# Tuning a minibinder against human TRMT10A

The starting design was an 86-residue helical minibinder set against the SAM-dependent methyltransferase domain of human tRNA methyltransferase 10 homolog A.

Target sequence: RKRVRRDVVHSTLRLIIDCSFDHLMVLKDIKKLHKQIQRCYAENRRALHPVQFYLTSHGGQLKKNMDENDKGWVNWKDIHIKPEHYSELIKKEDLIYLTSDSPNILKELDESKAYVIGGLVDHNHHKGLTYKQASDYGINHAQLPLGNFVKMNSRKVLAVNHVFEIILEYLETRDWQEAFFTILPQRKGAV

Starting binder: SEEDEERRRLRRRIQRLLRRLRRVIRRVRDPEEKRRLRRLFRGAQALVKNYLDDDDDDDDDDDPDLVRAMSNFFINKIEEIIEAYQ

The binder's second and third helices covered the target's Phe181 and Pro185, flanked by salt bridges to target glutamates, while an acidic binder loop reached the target's Asn153 and Lys188. All structures and binding outcomes here were computed, not measured. Each design was compared with the baseline, meaning the best binder so far.

## 1. Asp63Trp + Leu66Tyr + Met70Ala

The predicted outcome of Asp63Trp + Leu66Tyr + Met70Ala was a probable loss of affinity. Both new aromatics reached the target's Val150 and Val191, but position 63 lost its hydrogen bond to the target's Asn153 backbone, and Ala70 fell short of target Pro185. The binder shifted, perhaps to accommodate the bulk.

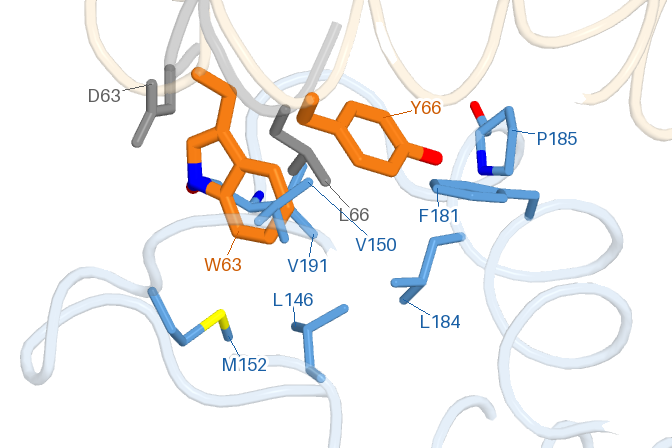
Leu66Tyr and Asp63Trp near target Val150, Met152 and Phe181, with old side chains gray, new ones orange and target residues blue. Here and below, any dashes link polar atoms that lie close in one sampled model; the description keeps to bonds found in a majority of the models.

## 2. Arg42Lys

With Arg42Lys, predicted binding stayed about level. The arginine had no steady partner. Lysine met the target's Gln186 but also approached its positive Arg46, effects that may have cancelled.

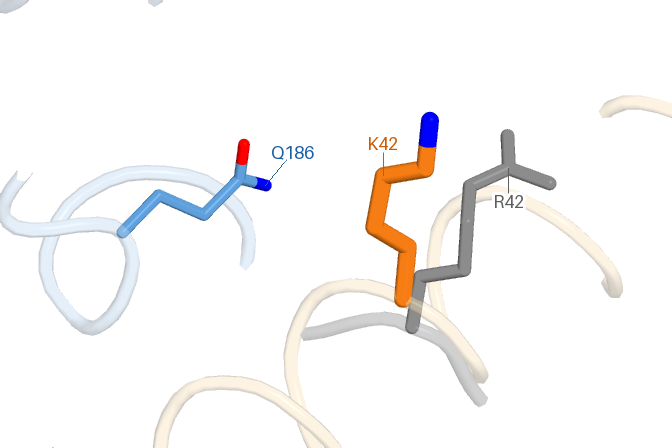
Arg42Lys beside target Gln186.

## 3. Glu32Tyr + Arg39Tyr + Met70Trp

With Glu32Tyr + Arg39Tyr + Met70Trp in place, modelled binding was worse than the baseline's. Binder position 39 traded salt bridges with target Glu169 and Glu172 for a hydrogen bond to target Glu43. Tyr32 found target Asp7 and Leu48, and Trp70 kept methionine's partners, but the binder moved and helix 2 lost contacts with target Pro185. Either loss could have mattered.

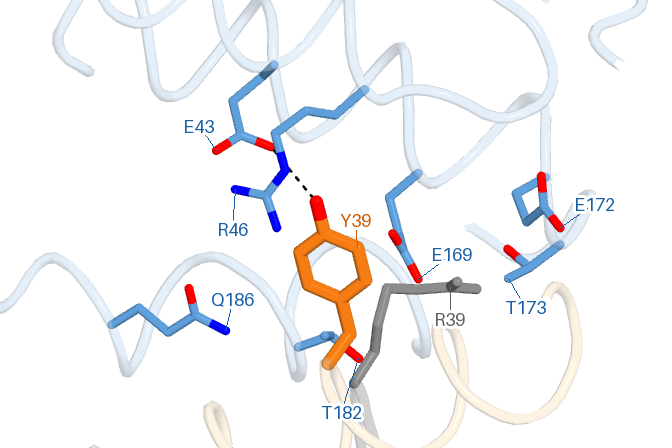
Arg39Tyr with target Glu43, Glu169 and Glu172.

## 4. Asp58Leu

Asp58Leu produced tighter predicted binding and became the baseline. Neither side chain at this loop position touched the target steadily, so the contacts did not explain the gain. Thinning the loop's crowded negative charge may have helped.

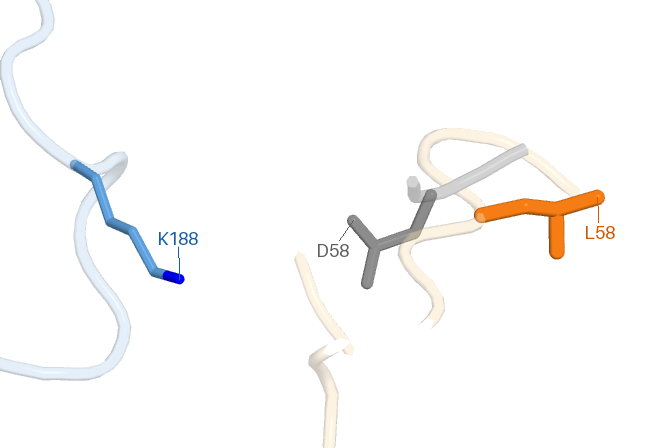
Asp58Leu with target Lys188.

## 5. Glu32Tyr + Asn50Trp + Tyr51Met

My read on Glu32Tyr + Asn50Trp + Tyr51Met was no real difference in predicted affinity. Tyr32 gained a hydrogen bond to target Glu172. Trp50 replaced hydrogen bonding with packing against target Pro185 and Lys188, while position 51 let go of that proline. Gains and losses may have balanced.

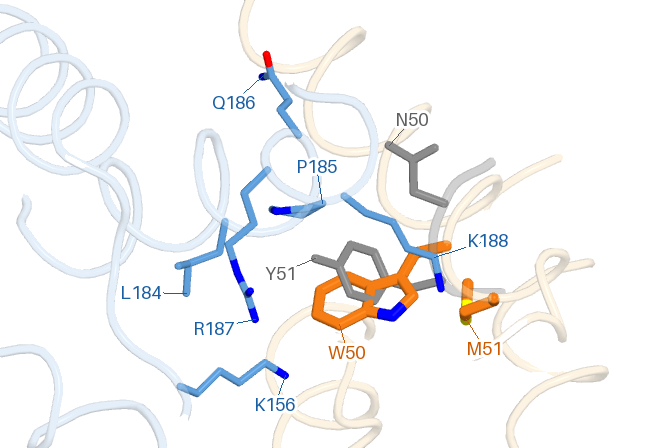
Asn50Trp and Tyr51Met around target Pro185, Arg187 and Lys188.

## 6. Asn50Glu + Ala69Ile

Asn50Glu + Ala69Ile was predicted to weaken binding. Asn50 had donated a hydrogen bond to the target's Pro185 backbone, something a charged glutamate side chain cannot do. That was a plausible cause, although Ile69, which added contact with target Val150, could also have contributed.

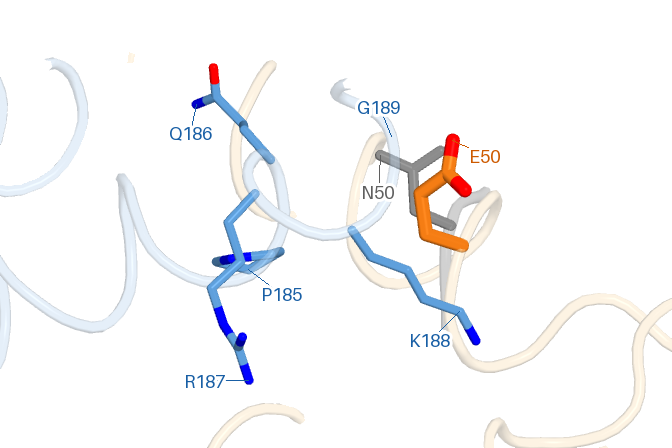
Asn50Glu beside target Pro185, Lys188 and Gly189.

## 7. Pro31Ala + Arg42Lys + Asp65Asn

For Pro31Ala + Arg42Lys + Asp65Asn, the prediction was a gain of affinity, and all three joined the baseline. On helix 3, Asp65 had only grazed the target, whereas Asn65 hydrogen-bonded to the target's Lys151 backbone and Asn153. Ala31 made no steady contact, and Lys42, again against target Gln186, had been neutral alone. Asn65 therefore looked the likeliest contributor, though this design did not isolate it.

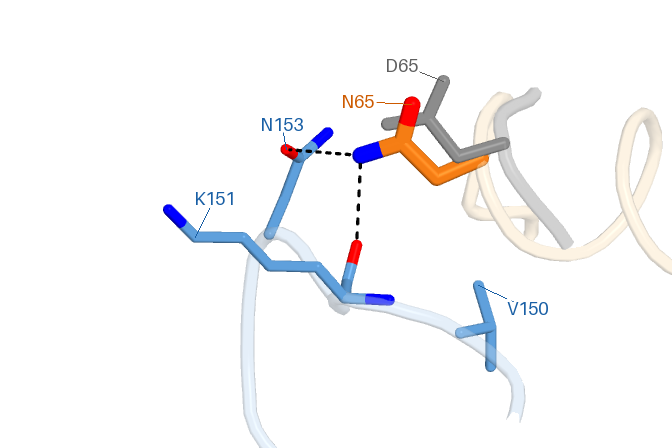
Asp65Asn with target Val150, Lys151 and Asn153.

## 8. Phe41Tyr

After Phe41Tyr, predicted binding went down slightly. Neither ring on helix 2 engaged the target steadily. Elsewhere, binder Asp62 lost its salt bridge to target Lys188, so any effect of the hydroxyl was presumably indirect.

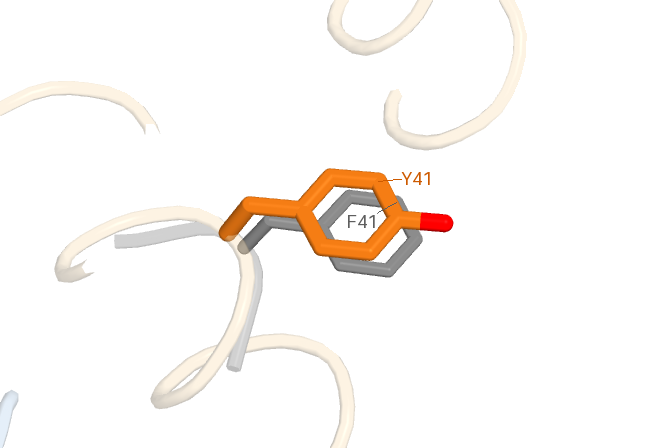
Phe41Tyr, with no target residue near enough to draw.

## 9. Lys42Tyr + Asn50Glu + Ala69Ile

Carrying Lys42Tyr + Asn50Glu + Ala69Ile, the binder was predicted to engage the target far worse than the baseline did. Tyr42 only brushed target Gln186, Glu50 again lacked the bond to target Pro185, and position 69 lost target Val150. The binder shifted, also breaking its Arg39 salt bridge to target Glu172. Glu50 and Ile69 had now featured in two setbacks, but always together.

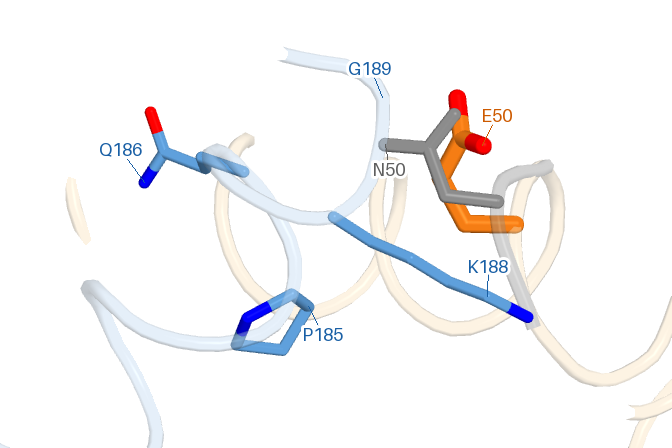
Asn50Glu among target Pro185, Gln186 and Lys188.

## 10. Leu21Phe + Ile78Leu

Compared with the baseline, Leu21Phe + Ile78Leu gave tighter computed binding, and both swaps were kept. These positions, on helices 1 and 3, had no steady target contact before or after. Better packing within the binder was possible, but the interface offered no explanation.

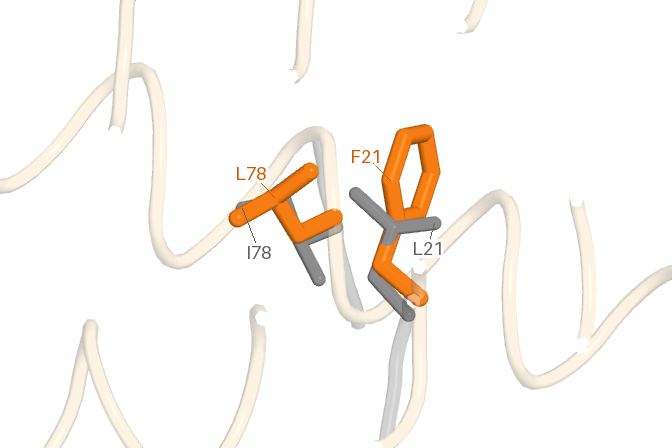
Leu21Phe and Ile78Leu, with no target residue in drawing range.

## 11. Glu83Ala

I read Glu83Ala as making no real difference to modelled affinity. This helix 3 position had no steady target partner with either side chain, which fit its tolerance of the lost charge.

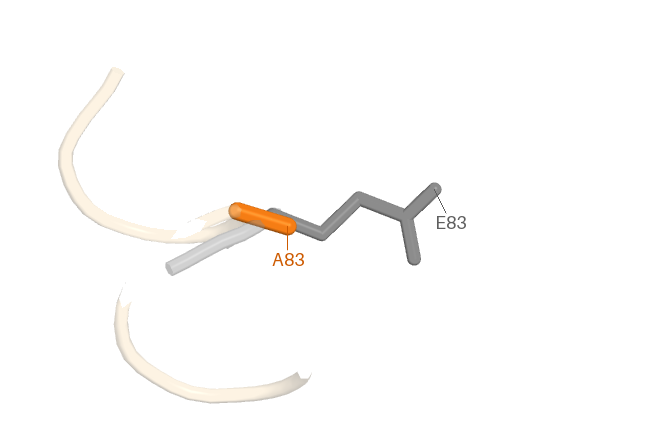
Glu83Ala, with no target residue close enough to show.

## 12. Phe21Leu + Lys42Arg

The double reversion Phe21Leu + Lys42Arg was predicted to weaken binding slightly. Position 21 stayed off the interface and Arg42 retained target Gln186, but binder Leu66 lost target Val150. The earlier neutral result at position 42 hinted that Phe21 mattered, without proving it.

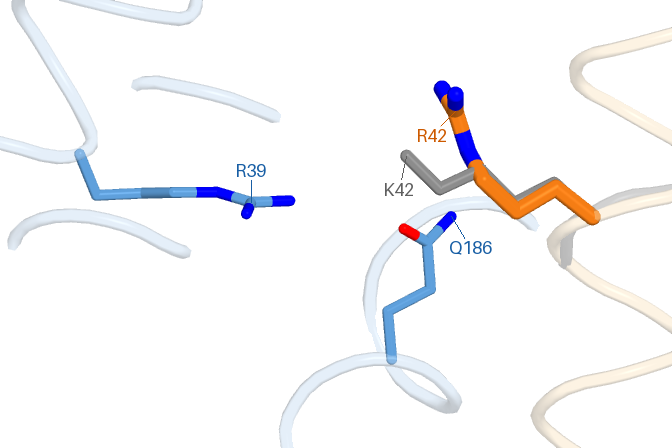
Lys42Arg near the target's Arg39 and Gln186.

## 13. Ala31Pro

The predicted outcome of Ala31Pro was essentially unchanged affinity. The restored proline, early in helix 2, merely skimmed target Arg3, suggesting alanine had contributed little in design 7. Binder Arg35 lost its bonds to target Arg46 and Glu172 at no evident cost.

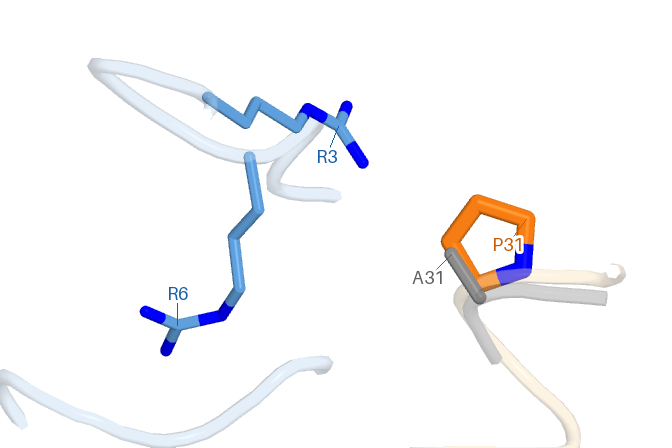
Ala31Pro near target Arg3 and Arg6.

## 14. Tyr51Ser

With Tyr51Ser, computed binding stayed put, and so did the baseline. Tyrosine had rested against target Pro185 and Lys188, while serine scarcely reached that lysine. Despite sitting at the interface, the ring appeared dispensable.

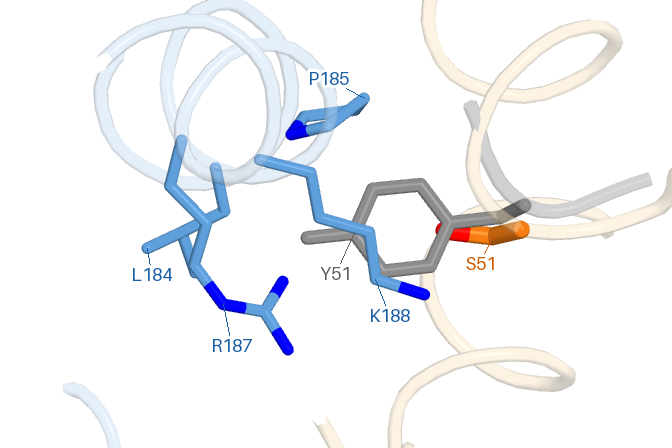
Tyr51Ser beside target Pro185 and Lys188.

## 15. Asn65Asp

With Asn65Asp in place, predicted binding was worse than the baseline's. The hydrogen bond to the target's Lys151 backbone disappeared, consistent with aspartate lacking asparagine's amide donor. Binder Arg35 lost bonds too, but design 13 had tolerated the same losses. This lone reversion supported Asn65 as a contributor in design 7.

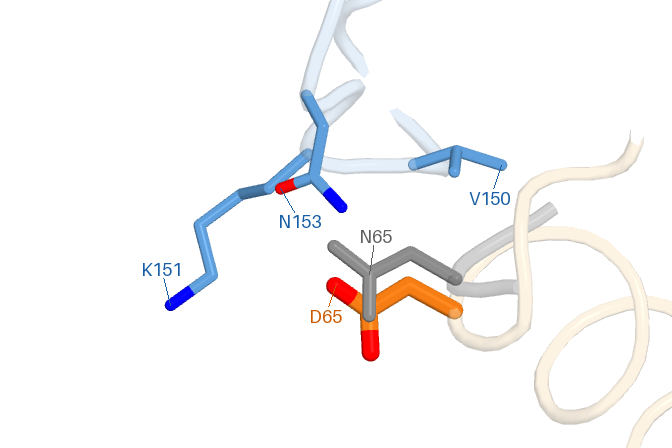
Asn65Asp with target Val150, Lys151 and Asn153.

## The best design and what the target wants

Design 10 was the overall best, predicted to bind far better than the start. It carried Leu21Phe + Pro31Ala + Arg42Lys + Asp58Leu + Asp65Asn + Ile78Leu.

Final binder: SEEDEERRRLRRRIQRLLRRFRRVIRRVRDAEEKRRLRRLFKGAQALVKNYLDDDDDLDDDDDPNLVRAMSNFFINKLEEIIEAYQ

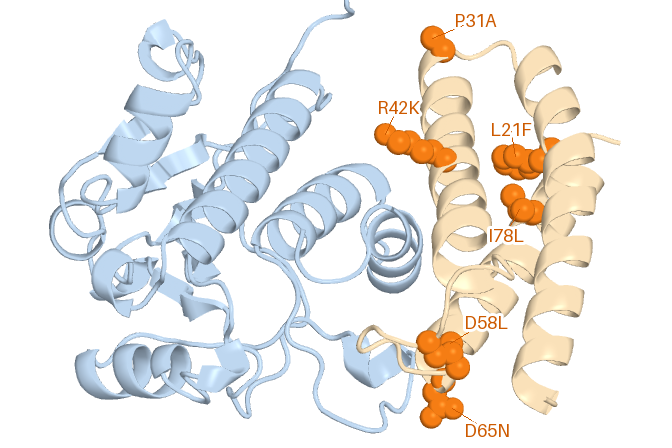
The final complex, with the target pale blue, the binder pale orange and side chains changed from the start as orange spheres.

The predictions favored a hydrophobic center, with binder Ala46, Leu47, Leu66, Ala69, Met70, Phe73 and Phe74 covering the target's Val150, Phe181 and Pro185. Around it, the binder's positive Arg39 and Lys77 met target Glu169, Glu172 and Glu178. They also favored small polar side chains that bond to the target's backbone: most clearly binder Asn65, and more tentatively Asp63 and Asn50, although tryptophan at 50 was tolerated in one combination. Away from direct contact, they preferred Leu58 and the Phe21 and Leu78 pair.

The predictions argued against aspartate at binder position 65 and, mildly, tyrosine at 41. They also disfavored Glu50 paired with Ile69, and the combinations that replaced Met70 while putting aromatics at 32 and 39 or, less certainly, at 63 and 66.